A tryptophan, the only one in its chain, sits among leucines, phenylalanines and acidic residues at the site studied here. The target is a DUF2555 domain-containing protein from an unclassified Synechococcus, possibly just one domain of it, and the binder is a nanobody. All structures and outcomes below are computed predictions, untested by experiment.

Target: MGPASITPEQLEAFDEVGIAELARRLEEDDYPTPFAGLGDWHLLRALAIHRPELVKPYVHLVDQEPFDEE

Starting binder: QVQLVESGGGLVQAGGSLRLACIASGRTSDLWGMAWFRQAPGKEREFVAAIKLRSGNTYYGESVKGRFTISRDNAKNTVYLQMNRLKPEDTAVYFCAAAGRLLFYYDSLGAYDFWGQGTQVTVSS

Here is the predicted structure of the unmutated complex.
Amino acid sequence: MGPASITPEQLEAFDEVGIAELARRLEEDDYPTPFAGLGDWHLLRALAIHRPELVKPYVHLVDQEPFDEE
Amino acid sequence: QVQLVESGGGLVQAGGSLRLACIASGRTSDLWGMAWFRQAPGKEREFVAAIKLRSGNTYYGESVKGRFTISRDNAKNTVYLQMNRLKPEDTAVYFCAAAGRLLFYYDSLGAYDFWGQGTQVTVSS
């Protein structure tokens, strides 16, 4: 999921299972490339703004901004 | 808020081995990753190896892959660099680095918030 393509519809489609898997990938570094991991972090941050109750168990992943070469 | 101290450097003949250690102190529970970089005289600091402290996943620079192994202690506040089959081109000051936030670009200097003072490794032919 690219950072430029995050839409309100995509954010509303998440449920507890979907966000748990997103958080698991970030926590476990389960990615083939660094861009996929950074994209997931941006998605989780967008979820933290748009759907904060869903993100509450995972605030530790979004409260520190990672290094981004851009 | 995190201090890093390297040890284990020294003089070794080509083909030999050394084990470096980096001890982190302070707010080490907030660390996401630790890494080794090295700098030979007149050269830019280059990535050697990294470990993500939550997952245990490890990554290596191409010039050291298969010869060097990064590992961590159970408390995740000390990382080691086992250096085998050392070559004269491995001669450098080796720096420990640590990331205080999510680590994606593990081979980039900018990804690391804390740095040690370095330990000299010299490999003679």

Numbering runs sequentially along each chain, without an antibody scheme. Swaps are always in the binder, and each mutant is built on and compared with the baseline, the best design so far.

Q: Asn57→His changes a CDR2 residue that hydrogen-bonds to the target's Asp29. Is predicted binding better or worse?

A: Neither; it looks about equal, and the baseline stays. Histidine keeps the bond, so it probably does the same job.

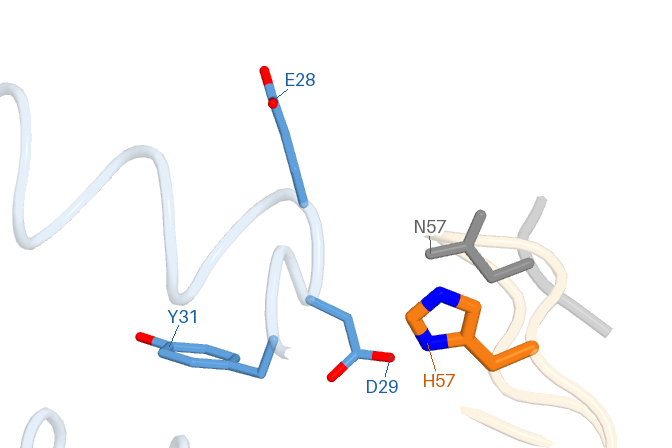
Asn57→His near the target's Glu28, Asp29 and Tyr31, with the old side chain gray, the new one orange and target residues blue. Throughout, dashed lines are the polar contacts of just the one model drawn; only those that persist from model to model count as bonds in the text.

Q: With Arg101→Gln/Tyr105→Gly in CDR3, would the modelled complex be more or less stable? Arg101 lies against the target's Gln64 and Glu65, and Tyr105 against Pro34, Phe35, Leu38 and Phe67 through Glu69.

A: About equally stable, so neither swap is kept. Glycine only grazes the target's Pro34 and Phe35, but glutamine adds Pro66 and a hydrogen bond to the Glu65 backbone. The binder's Leu102 backbone also bonds to the target's Gln64. These gains may offset the lost ring.

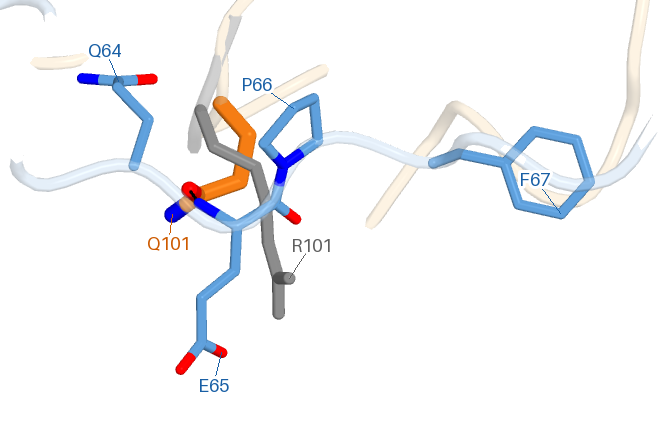
Arg101→Gln beside the target's Gln64, Glu65, Pro66 and Phe67.

Q: What does Leu102→Val/Phe104→Tyr do to predicted affinity? In CDR3, Leu102 touches the target's Trp41 and Pro66, and Phe104 touches Leu26, Gly37, Leu38 and Pro66.

A: It reduces it sharply, leaving no reliable pose. Valine may be too short for this greasy patch, though the paired swaps cannot be judged separately.

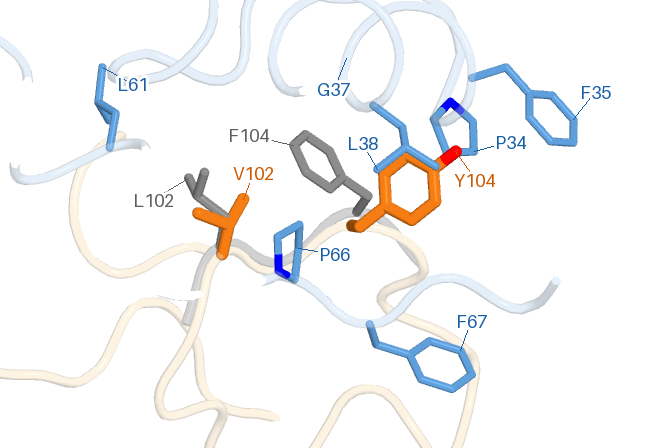
Leu102→Val/Phe104→Tyr overlaid on the baseline's pose, near the target's Phe35, Gly37, Leu38 and Pro66.

Q: Does Ser55→Ala/Leu102→Arg leave predicted binding better or worse? Ser55 in CDR2 brushes the target's Glu28 and Asp29, while Leu102 rests on Trp41 and Pro66.

A: Much worse, with no convincing placement. A charged arginine plausibly suits that nonpolar surface poorly, although the alanine may contribute.

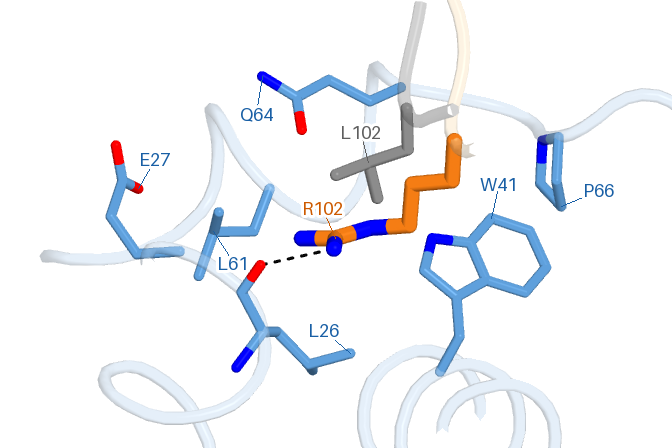
Leu102→Arg among the target's Leu26, Trp41, Leu61, Gln64 and Pro66.

Q: If Gly100→Val goes into CDR3, where glycine just grazes the target's Gln64, is the modelled complex more or less stable?

A: More stable, and this becomes the baseline. Valine also only grazes Gln64, while the binder's Arg101 gains the target's Phe67 and its Leu102 loses Trp41. These contacts explain little; perhaps a compact, branched residue steadies the loop.

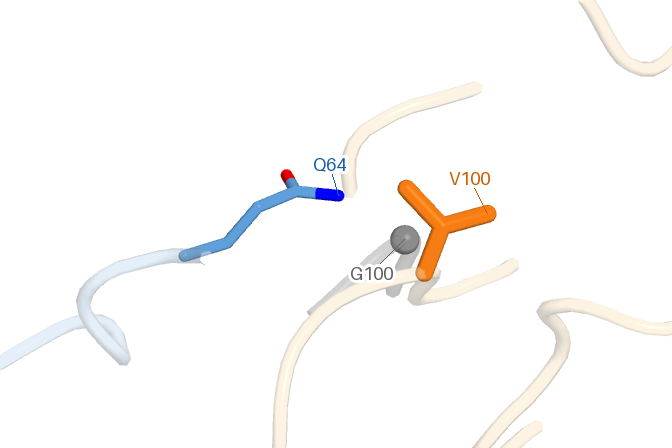
Gly100→Val near the target's Gln64.

Q: How does Ser55→Asn/Phe104→Tyr affect predicted affinity? Ser55 now rests on the target's Glu28, and Phe104 on Leu26, Pro34, Gly37, Leu38 and Pro66.

A: It raises it greatly, and both swaps are carried forward. Asparagine hydrogen-bonds to the side chain and backbone of the target's Asp29. Tyrosine lies against Phe35, Gly37, Leu38 and Pro66 and bonds to the Gly37 backbone. The binder's Trp32 gains the target's Leu26 and Gln64, while its Tyr59 loses a bond to Asp29. The new hydrogen bonds probably help, but neither swap can take sole credit. Tyrosine's fit here points to Val102 as the likelier trouble earlier.

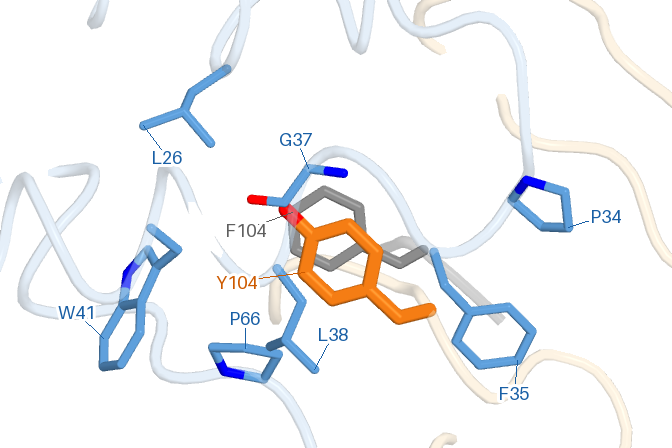
Phe104→Tyr beside the target's Phe35, Gly37, Leu38 and Pro66.

Q: Is predicted binding better or worse with Tyr104→Phe/Tyr105→Asp/Gly110→Asn, all in CDR3? Tyr104 bonds to the target's Gly37 backbone, Tyr105 covers Phe35 and Phe67 through Glu69, and Gly110 skims Phe67.

A: Far worse, and the pose becomes uncertain. Phenylalanine lacks the bonding hydroxyl, and aspartate would bring negative charge toward the target's Asp68 and Glu69. Any of the swaps could be responsible.

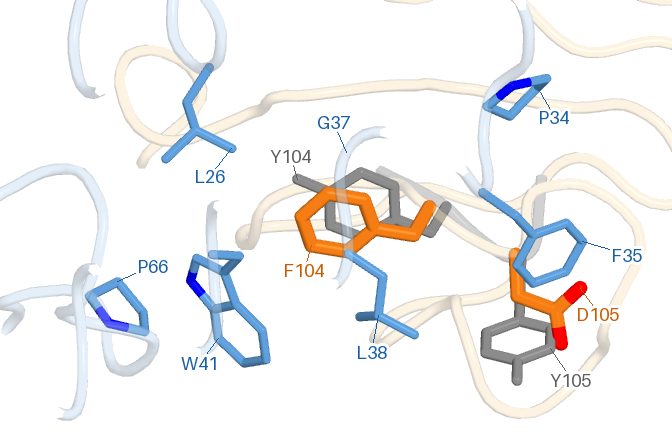
Tyr104→Phe/Tyr105→Asp near the target's Pro34, Phe35, Gly37, Leu38 and Pro66.

Q: Would Leu53→Trp, at a CDR2 position with no lasting target contact, make the modelled complex more or less stable?

A: Much less stable, so it is set aside. Tryptophan makes no lasting contact either, and the interface offers no explanation.

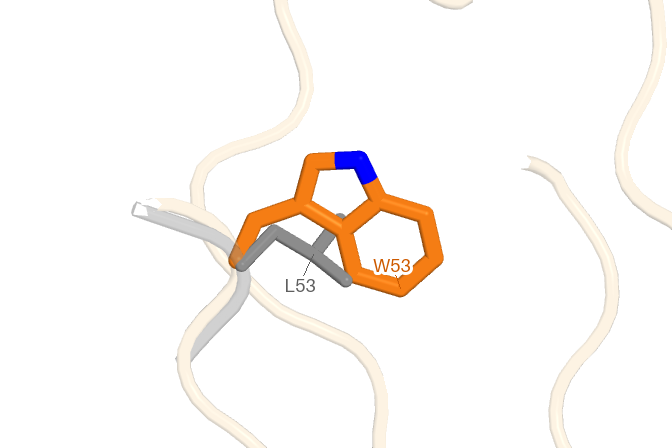
Leu53→Trp, with no target residue close enough to draw.

Q: What does Arg54→Ser do to predicted affinity? This CDR2 arginine forms a salt bridge with the target's Glu27, bonds to its backbone and leans on Glu28.

A: It reduces it steeply, and no dependable pose remains. Serine has neither the reach nor the positive charge that these glutamates seem to call for.

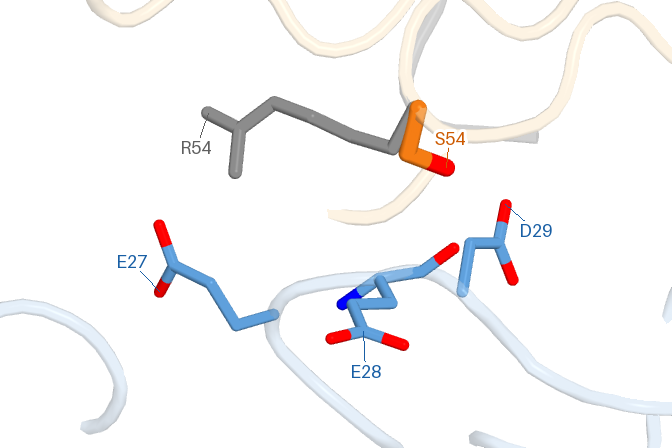
Arg54→Ser overlaid on the baseline's pose, beside the target's Glu27, Glu28 and Asp29.

Q: Does Leu102→Ala make predicted binding better or worse? Leu102 now nestles against the target's Trp41, Gln64 and Pro66, with a backbone-to-backbone hydrogen bond to Gln64.

A: Far worse, with no clear placement. Alanine could still make the backbone bond, so the loss probably reflects leucine's missing nonpolar bulk.

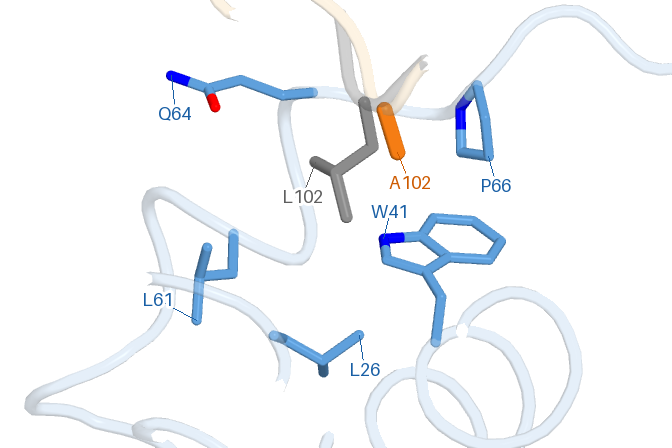
Leu102→Ala overlaid on the baseline's pose, near the target's Trp41, Gln64 and Pro66.

Q: With Trp32→Arg/Leu53→Trp/Asp107→Glu, is the modelled complex more or less stable? Trp32 in CDR1 touches the target's Leu26, Glu27 and Leu61 and bonds to Gln64. Leu53 has no steady partner, and Asp107 in CDR3 sits near the like-charged target Glu69.

A: More stable, and the whole set enters the baseline. Arginine forms a salt bridge with the target's Glu27 and hydrogen-bonds to Gln64 and the Leu26 and Glu27 backbones. Neither Trp53 nor Glu107 holds a target contact. Better charge matching is a plausible cause, though no swap is isolated, and why Trp53 is tolerated here but not alone is unclear.

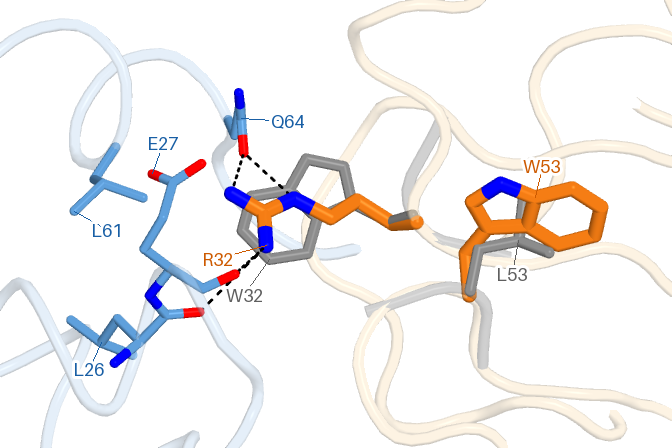
Trp32→Arg/Leu53→Trp, with the target's Leu26, Glu27, Leu61 and Gln64.

Q: Ala111→Val enlarges a CDR3 residue lying against the target's Phe67. What happens to predicted affinity?

A: It falls a long way, and the binder finds no trustworthy pose. There may be room for only a methyl group beside that ring.

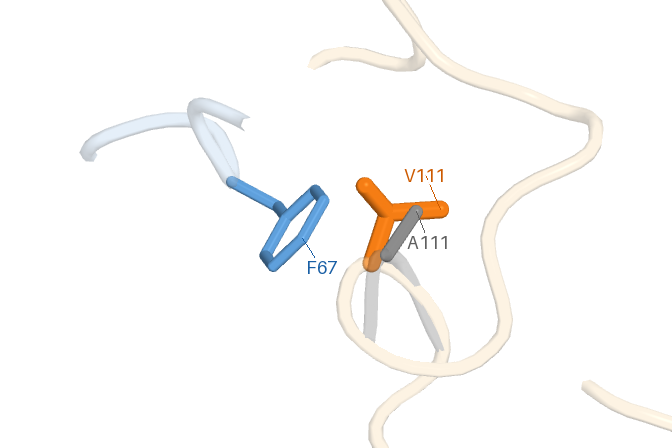
Ala111→Val overlaid on the baseline's pose, beside the target's Phe67.

Q: Is predicted binding better or worse after Arg54→Leu/Arg101→Met/Gly110→Ser? Arg54 pairs with the target's Glu27, Arg101 lies along Gln64 and Glu65, and Gly110 skims Phe67.

A: Much worse, with the placement in doubt. Losing positive charge against an acidic surface probably hurts. Arg54 is the leading suspect, since replacing it alone was costly, but the other swaps may contribute.

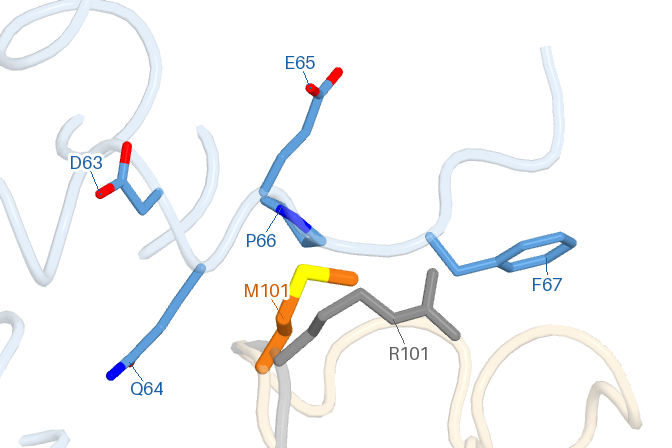
Arg101→Met overlaid on the baseline's pose, along the target's Asp63 through Phe67.

Q: If Val100→Arg goes in, where valine just brushes the target's Gln64, is the modelled complex more or less stable?

A: Far less stable. Arginine likewise only brushes Gln64, so contacts do not account for the drop. A long, charged side chain may support the loop less well than valine.

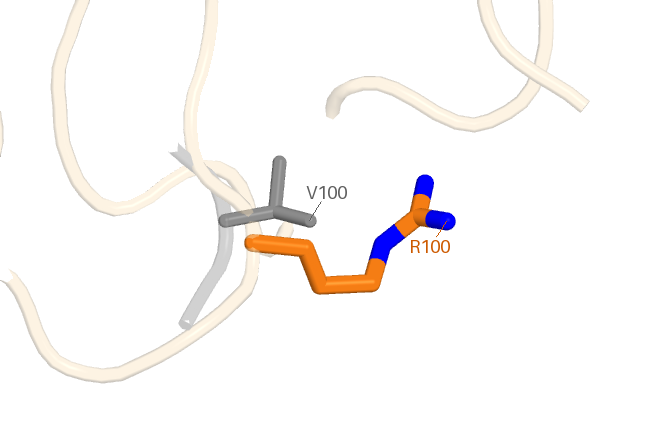
Val100→Arg, with no target residue close enough to draw.

Q: What does Tyr105→Val do to predicted affinity? The ring spreads over the target's Phe35, Phe67, Asp68 and Glu69.

A: It reduces it heavily, leaving no credible pose. Valine probably cannot cover the same surface. Yet glycine was tolerated alongside Gln101 in the starting design, so the need for a ring may depend on its neighbors or on the loop's shape.

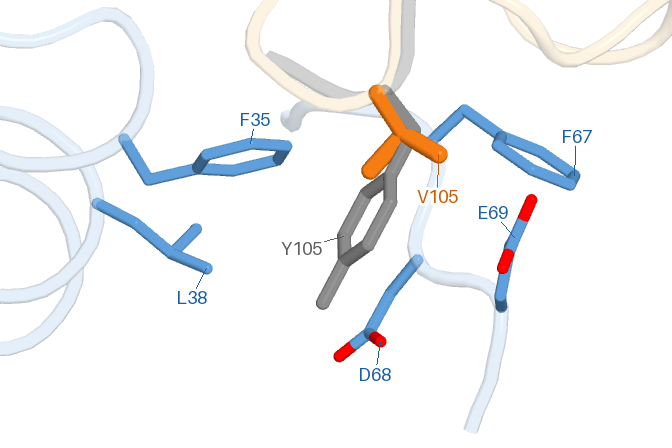
Tyr105→Val overlaid on the baseline's pose, near the target's Phe35, Leu38 and Phe67 through Glu69.

Q: Does Asn57→Pro leave predicted binding better or worse? By now Asn57 only grazes the target's Tyr31.

A: Far worse, with no settled pose. So faint a contact hardly explains this. Histidine was tolerated earlier, which suggests that proline's rigid backbone distorts CDR2.

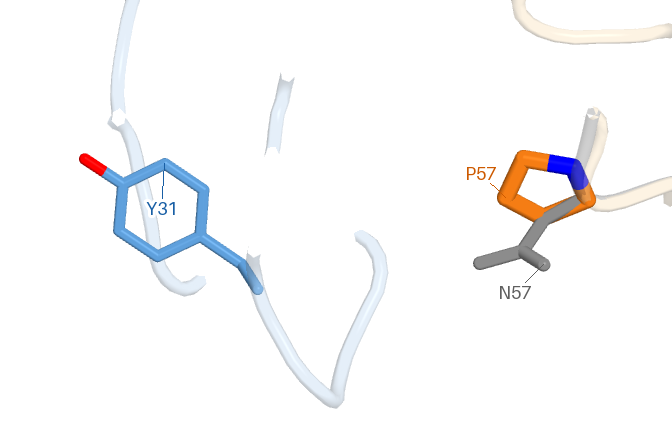
Asn57→Pro overlaid on the baseline's pose, near the target's Tyr31.

The best design carries Trp32→Arg/Leu53→Trp/Ser55→Asn/Gly100→Val/Phe104→Tyr/Asp107→Glu. It is predicted to bind far better than the starting nanobody, with a confidently modelled interface.

Final binder: QVQLVESGGGLVQAGGSLRLACIASGRTSDLRGMAWFRQAPGKEREFVAAIKWRNGNTYYGESVKGRFTISRDNAKNTVYLQMNRLKPEDTAVYFCAAAVRLLYYYESLGAYDFWGQGTQVTVSS

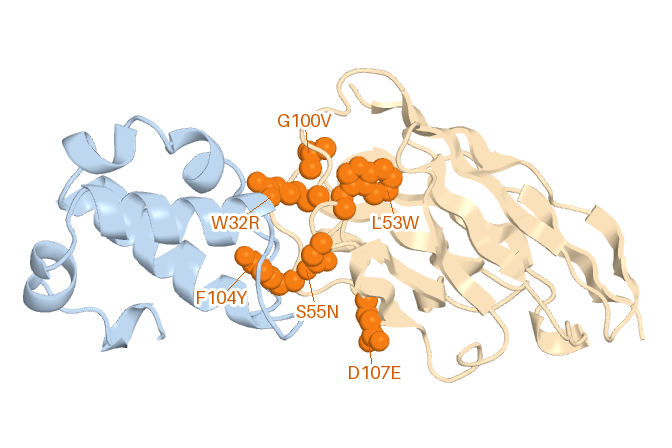
The whole final complex, with the target pale blue, the binder pale orange and side chains that differ from the start as orange spheres.

The predictions favor positive and polar side chains facing the target's acidic stretch from Glu27 to Asp29. The binder's Arg32 and Arg54 pair with Glu27, while its Lys52 and Asn55 engage Asp29. Of these, only Arg54 was changed on its own.

For the target's nonpolar surface, they favor closely fitted CDR3 side chains: Leu102 against Trp41 and Pro66, Tyr104 against Leu38 and bonded to the Gly37 backbone, Tyr105 across Phe35 and Phe67, and a small Ala111 beside Phe67. Compact Val100 is preferred despite making little contact.

In the binder, the predictions argue against removing Arg54, shrinking or charging Leu102, enlarging Ala111, and placing valine or probably aspartate at 105, arginine at 100 or proline at 57. Trp53 is supported only in company with Arg32 and Glu107.